Client: My target is CheD, a probable chemoreceptor glutamine deamidase from Archaea. What site does my 69-residue minibinder cover?

Target sequence: MKKRNVGIAEMMICRQPEVLTILGLGSCVAVALYHERTKTGGLAHVMLPKGSAQKSSRPAKYANIAIPALHEKVLEEIGGKGRIAAKICGGSKMFKSAAGFHIGEHNVTAAREELAKLGLKIVGEDCGSDYGRNVTFTPENGKLIIRSVNGVTLL

Starting binder: MKFELNEKEEKDYEKFEKKFIKKYGEKALKRLKKFADKNSNPNPYVALMLLMIAEDEPEILEKIGFKLV

A model of the two together, with the target as the first chain:
Amino acid sequence: MKKRNVGIAEMMICRQPEVLTILGLGSCVAVALYHERTKTGGLAHVMLPKGSAQKSSRPAKYANIAIPALHEKVLEEIGGKGRIAAKICGGSKMFKSAAGFHIGEHNVTAAREELAKLGLKIVGEDCGSDYGRNVTFTPENGKLIIRSVNGVTLL
Amino acid sequence: MKFELNEKEEKDYEKFEKKFIKKYGEKALKRLKKFADKNSNPNPYVALMLLMIAEDEPEILEKIGFKLV
């Protein structure tokens, strides 16, 4: 089994026997896309809800850029069409803000909005709370294995 | 549960630290690291995220309660 880590503001495509990991997921959101018939998928590590490609060297840190780009890459890998399901996790409340600004909540909302625009059904969510998560995406079956202080969650 | 950066992530962290120090100074970096630890259990990914935010979106740091100056 070959593991590849998806760092903040990165995205990767994978097929079995590769698995993808995101470590220390806090207010960022992990977005997994999966095409079951070809056992092909991808994982994006989204840091912020919205931004401009022109203003950043790492535009995939923004949900509005990363999520459509991940979808396009998965579509290319599977031949241009197919039913793709989405799963998301993360978006925890990592900071106390006097102004009530919570990056994690905004990231989850943005991810849901971008996936809806693409017509992708979210078939699993494990978002919010106040703890970090280690995430493994397994293209063999499309599952997210989420480890935290609360144990293991499978999506 | 403890979180640790891998070798690639450590190199990224050092790169972002240098950029941060160049623009805001070492004292601000020390404050940012304390802020990251104070607001969450020790998680180096939190500090890395804050450094990345400081590069392009420093106003978000103010929104979450960290003053750059």

Consultant: The site is mostly loops, mixing hydrophobic side chains with polar and charged ones. All the structures and binding outcomes here are computed predictions, not measurements. Each mutant is compared with the baseline, the best design so far.

Client: What do the binder substitutions Asn39Ile and Met49Gln do?

Consultant: The mutant is predicted to bind worse. Ile39 still touches target Phe95, but Gln49 gives up that ring and hydrogen-bonds to target Ser27. Binder Val46 and Leu50 also lose Phe95, so poorer burial of the ring may be the cost.

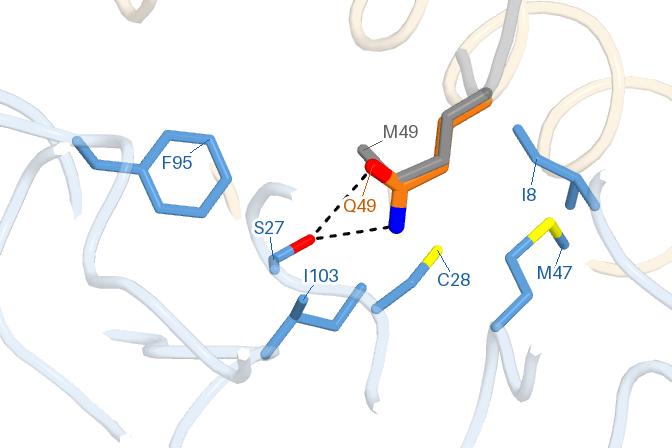
Met49Gln near target Ser27, Cys28, Met47 and Phe95, with the old side chain gray, the new one orange and target residues blue. Dashes in these pictures mark polar contacts in a single prediction; only those that persist from model to model count as bonds in the text.

Client: And Met1Thr with Glu57Trp?

Consultant: By the model, binding is less likely. Thr1 hydrogen-bonds to the backbone of target Ser148 but lacks methionine's reach to Asn134 and Arg147, which may matter. Trp57 keeps target Leu48 and Tyr62 and adds Lys50.

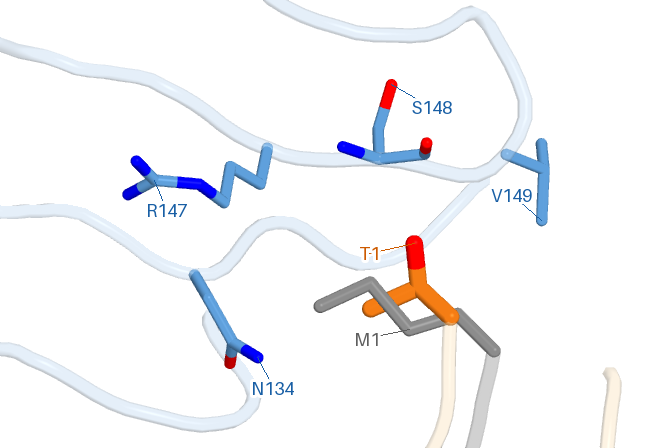
Met1Thr beside target Asn134, Arg147 and Ser148.

Client: How about Phe3Gln, Tyr45Glu, Val46Trp and Met52Tyr?

Consultant: Predicted binding is worse. Gln3 leaves target Gly24, Gly132 and Asn134 for Leu23, while Glu45 loses tyrosine's hold on target Leu23 and Gly24. Trp46 and Tyr52 gain contacts, apparently without compensating.

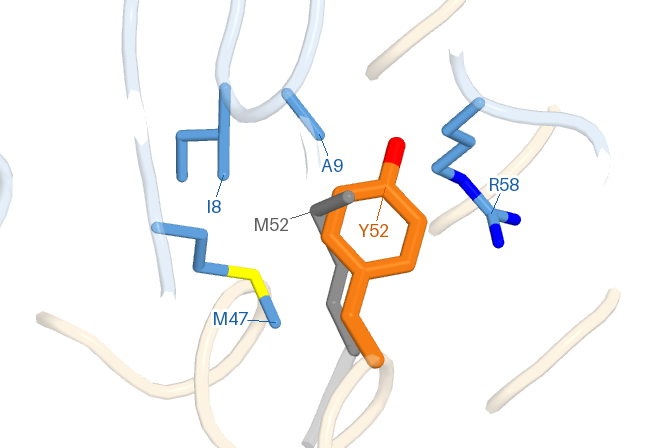
Met52Tyr with target Ile8, Met47 and Arg58.

Client: What if Met52Tyr comes with Phe3Asn?

Consultant: That is also predicted to bind worse. Tyr52 hydrogen-bonds to target Arg58, but Asn3 only grazes target Leu23. The missing phenyl ring is a plausible cause, though both mutants also share Tyr52.

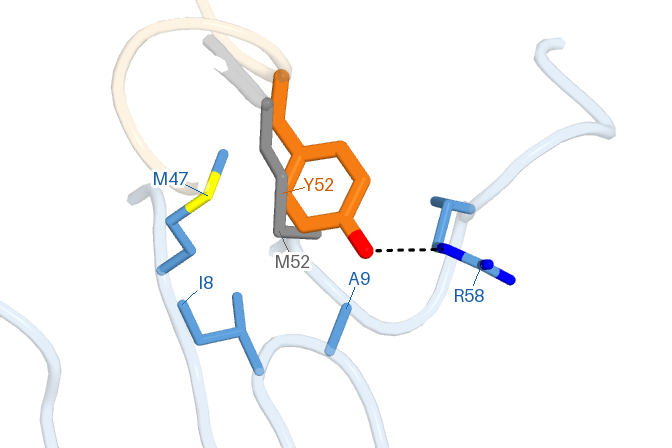
Met52Tyr among target Ile8, Ala9, Met47 and Arg58.

Client: What about Asn43Lys, Tyr45Thr, Ile60Phe and Lys63Ile?

Consultant: The model makes this mutant far less likely to bind. Little Thr45 hardly reaches the surface tyrosine covers, Lys43 finds no steady partner, and Ile63 loses a backbone hydrogen bond to target Ser97. Phe60 adds contact with target Phe101, seemingly too little to offset this.

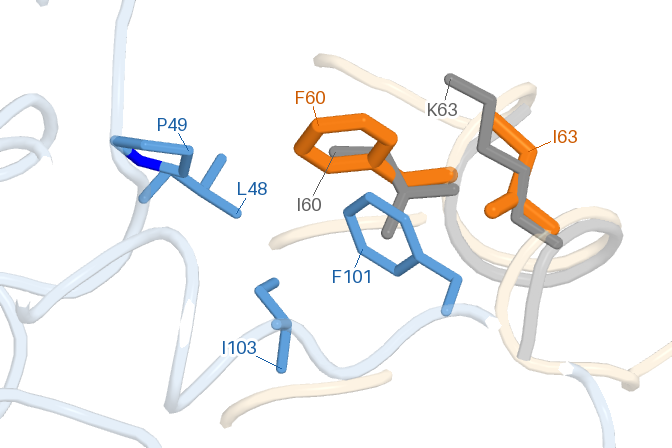
Ile60Phe and Lys63Ile near target Leu48, Phe101 and Ile103.

Client: And Glu57His with Ile64Leu?

Consultant: This pair is predicted to bind better and becomes the baseline. His57 preserves the contacts with target Leu48 and Tyr62, and Leu64 those with target Phe95, Phe101 and Ile103. Binder Asn43 gains a hydrogen bond to the backbone of target Gly24, but the substituted residues' own contacts don't explain the improvement.

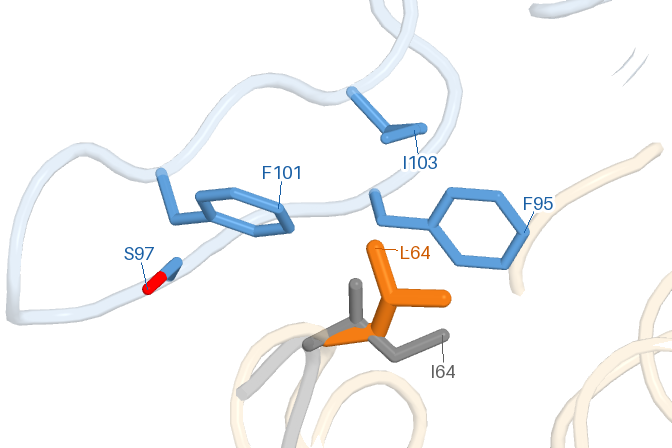
Ile64Leu beside target Phe95, Phe101 and Ile103.

Client: What do Lys8His and Asp56Thr do?

Consultant: Predicted binding is about the same, so the baseline stays. Salt bridges to target Glu10 and Lys61 disappear, although Thr56 hydrogen-bonds to Lys61. Neither charge pair seems essential.

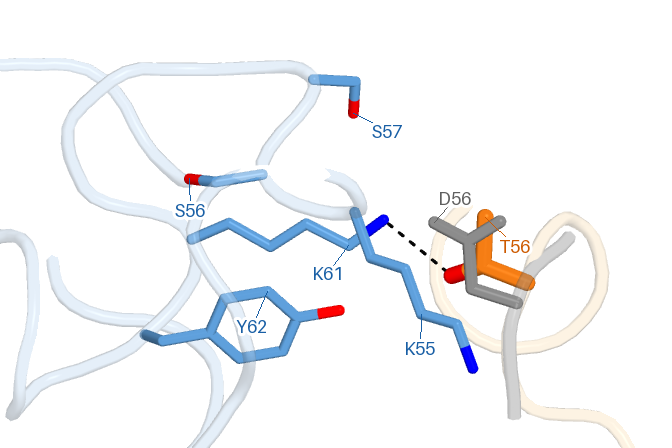
Asp56Thr near target Ser56 and Lys61.

Client: And Lys8His with Asn43Gln, Met52Leu and Asp56Tyr?

Consultant: That mutant is predicted to bind far worse. Gln43 loses the hydrogen bond to target Gly24, and Tyr56 rests against target Lys61 without the salt bridge or the bond to Ser56. His8 hydrogen-bonds to target Glu10 and Leu52 keeps methionine's partners, so positions 43 and 56 are the likelier causes.

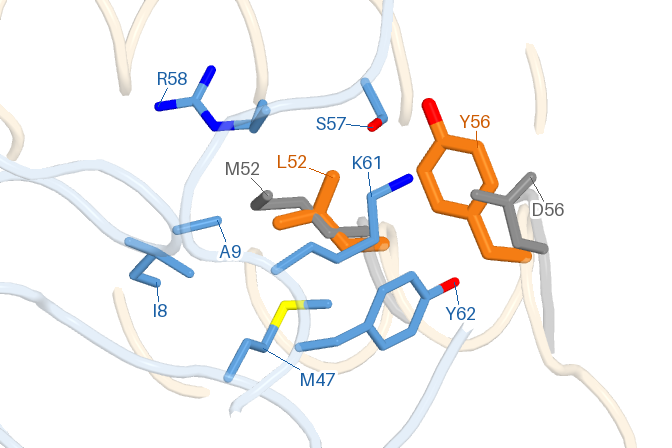
Met52Leu and Asp56Tyr with target Ile8, Met47 and Lys61.

Client: How do Phe35Pro, Ser40Asp, Val46Ile and Leu50Met fare?

Consultant: They make binding less likely, by the model. Ile46 and Met50 still meet target Phe95, but Pro35 and binder Asn39 lose it, and Asp40 has no lasting contact. Proline may also disturb the binder's second helix.

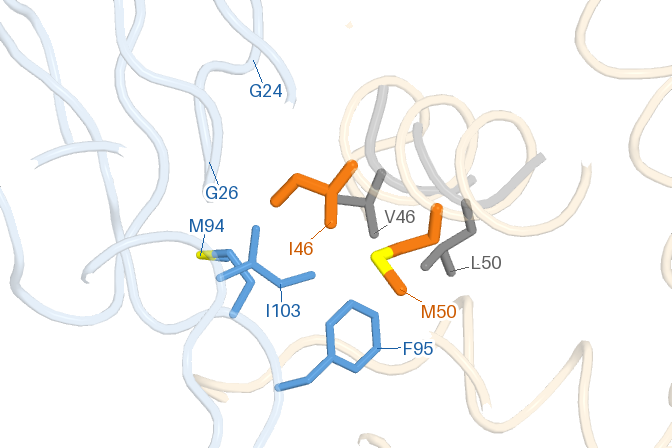
Val46Ile and Leu50Met near target Met94 and Phe95.

Client: What about Phe3Ser, Glu9Leu, Asp12Asn and Glu55Ala?

Consultant: Modelled binding is worse. The binder shifts on the target, Ser3, Leu9 and Ala55 lose their predecessors' contacts, and binder Met1 comes away too. Asn12 keeps a hydrogen bond to target Arg58 in place of a salt bridge.

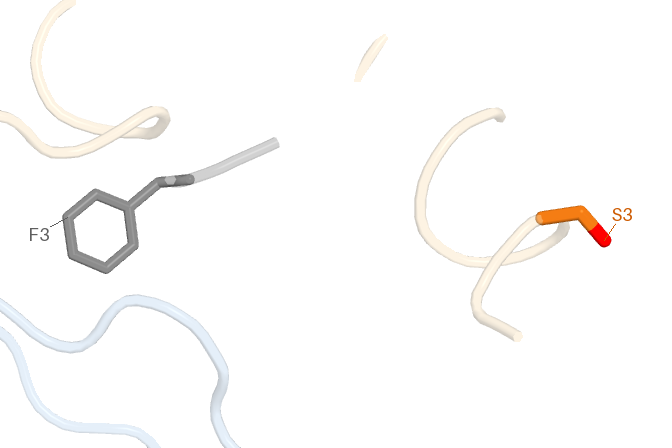
Phe3Ser, with the old binder laid onto the new pose and no target residue near enough to draw.

Client: And Asn6Asp with Asn39Asp?

Consultant: By the model, this mutant is more likely to bind, and both substitutions carry forward. Asp6 turns a faint touch on target Asn5 into a hydrogen bond, while Asp39 lets go of target Phe95. Binder Phe3, Met49 and Met52 gain target Arg133, Ser27 and Arg58 respectively, which may contribute.

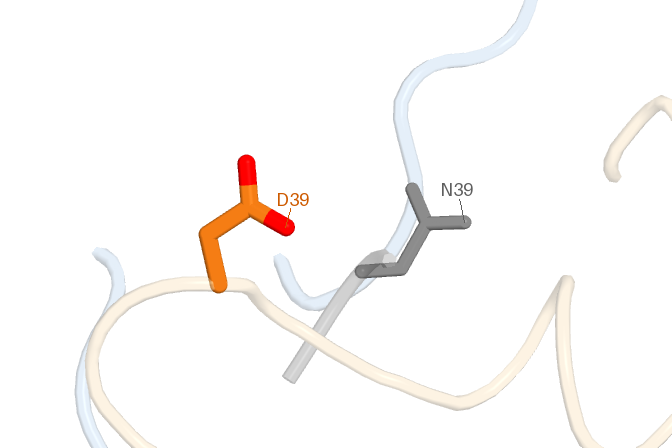
Asn39Asp, with the old binder overlaid on the new pose and no target residue within drawing range.

Client: What happens with Met1Gln and Leu64Ile?

Consultant: The prediction is worse binding. Gln1 keeps target Ser148 but loses Asn134 and Arg147, as threonine does. Ile64 has the same partners as leucine, though it could fit them less well.

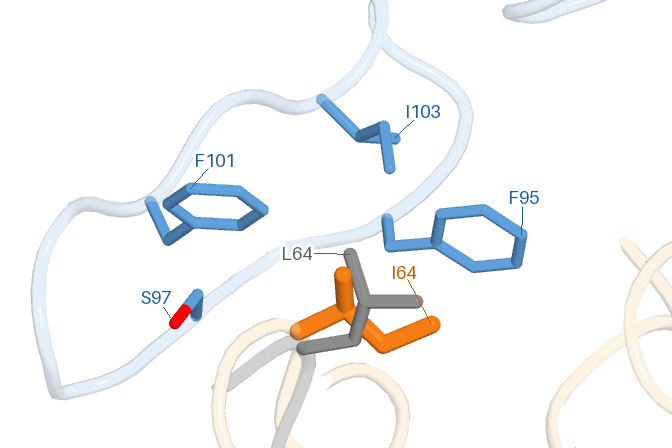
Leu64Ile beside target Phe95, Phe101 and Ile103.

Client: And Asp6Gln with Lys63Leu?

Consultant: The model finds binding about equally likely, and the baseline holds. Gln6 exchanges the hydrogen bond to target Asn5 for contact with Leu23. Leu63 still lies against target Phe101 and makes a backbone hydrogen bond to Ser97.

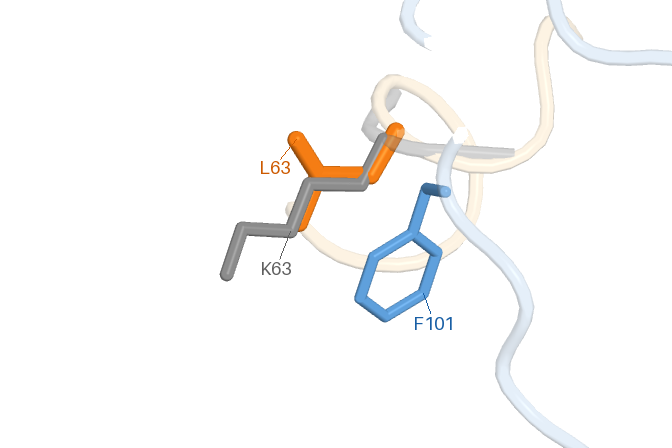
Lys63Leu next to target Phe101.

Client: How about Glu9Ser, Phe16Tyr, Asn41Gly and Met49Gln?

Consultant: Together they are predicted to bind better, and all join the baseline. Ser9 loses the hydrogen bond to target Asn5, Tyr16 only brushes target Arg58, and Gly41 has no steady partner. Gln49 keeps target Cys28 and Met47 but drops Ser27, while binder Ser40 gains target Met94. These contacts don't readily explain the gain. Met49Gln also appears in a losing mutant, so its own effect is unresolved.

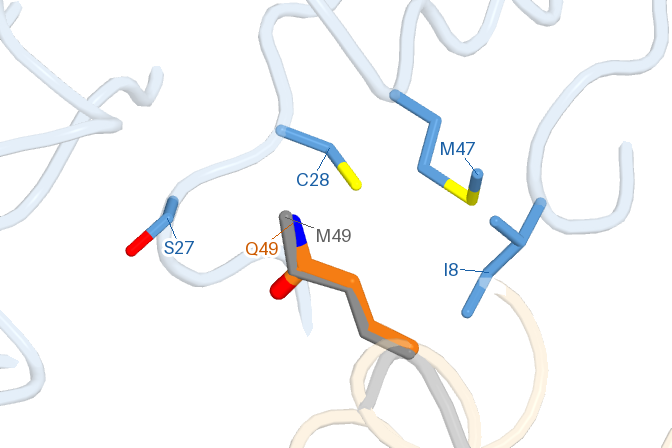
Met49Gln with target Ser27, Cys28 and Met47.

Client: What do Met52Phe and Asp56Ala do?

Consultant: They leave predicted binding essentially unchanged and aren't kept. Phe52 covers target Ile8, Met47 and Arg58 as methionine does. Ala56 gives up the salt bridge to target Lys61, which again looks dispensable.

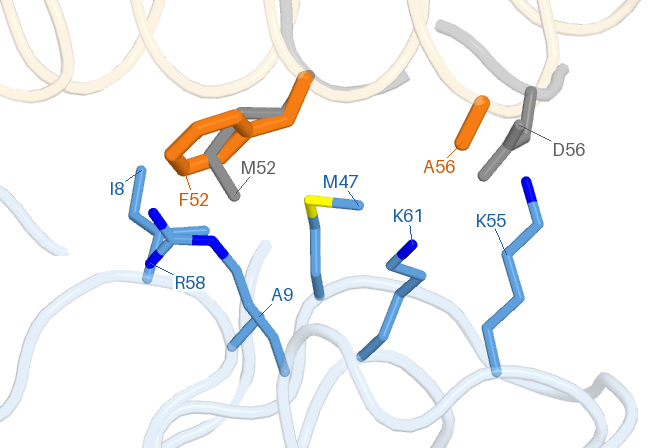
Met52Phe and Asp56Ala near target Ile8, Met47, Arg58 and Lys61.

Client: And Tyr45Gln with Leu64Phe?

Consultant: This mutant is predicted to bind worse. Gln45 hydrogen-bonds to the backbone of target Leu23 but loses Ile8. Phe64 keeps leucine's partners, though its bulk may suit them less.

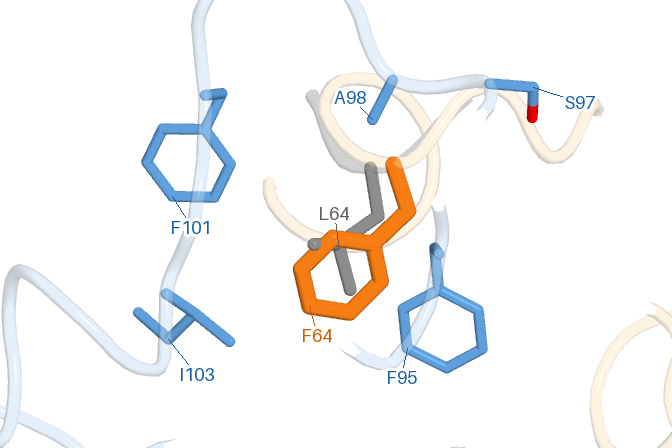
Leu64Phe among target Phe95, Phe101 and Ile103.

Client: Which design is best overall?

Consultant: The one carrying Asn6Asp, Glu9Ser, Phe16Tyr, Asn39Asp, Asn41Gly, Met49Gln, Glu57His and Ile64Leu. It is predicted to bind far better than the start, with a confidently modelled interface. In this complex, Asp39 does find a partner, hydrogen-bonding to the backbone of target Lys96.

Final binder: MKFELDEKSEKDYEKYEKKFIKKYGEKALKRLKKFADKDSGPNPYVALQLLMIAEDHPEILEKLGFKLV

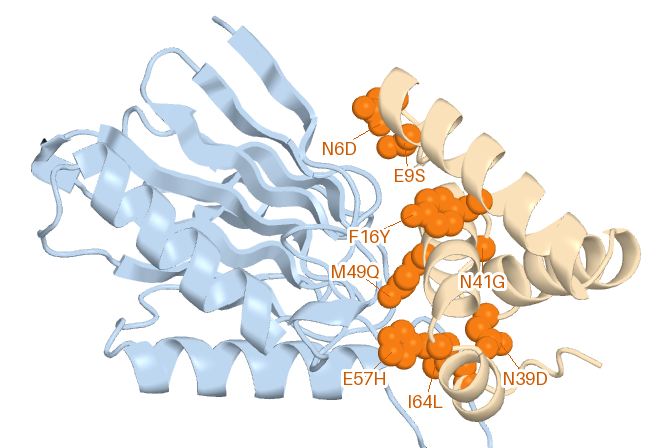
The final complex, with the target pale blue, the binder pale orange and side chains that differ from the start as orange spheres.

Client: So what does this target want from a binder?

Consultant: Every mutant combines substitutions, so individual roles are inferred. The predictions favor aromatic rings at binder positions 3 and 45, both against target Gly24, and a long methionine at position 1 reaching target Asn134 and Arg147. They favor hydrophobic cover for target Phe95 from binder Phe35, Val46, Leu50 and Leu64, and a hydrophobic residue at 52 over target Ile8 and Met47. Among polar contacts, they favor binder Asn43 bonding to the backbone of target Gly24, and binder His57 to target Tyr62.

Binder positions 8 and 56 appear able to give up their salt bridges, although bulky tyrosine at 56 is suspect. The predictions argue against small or polar replacements at 1, 3 and 45, longer side chains at 43, and proline at 35.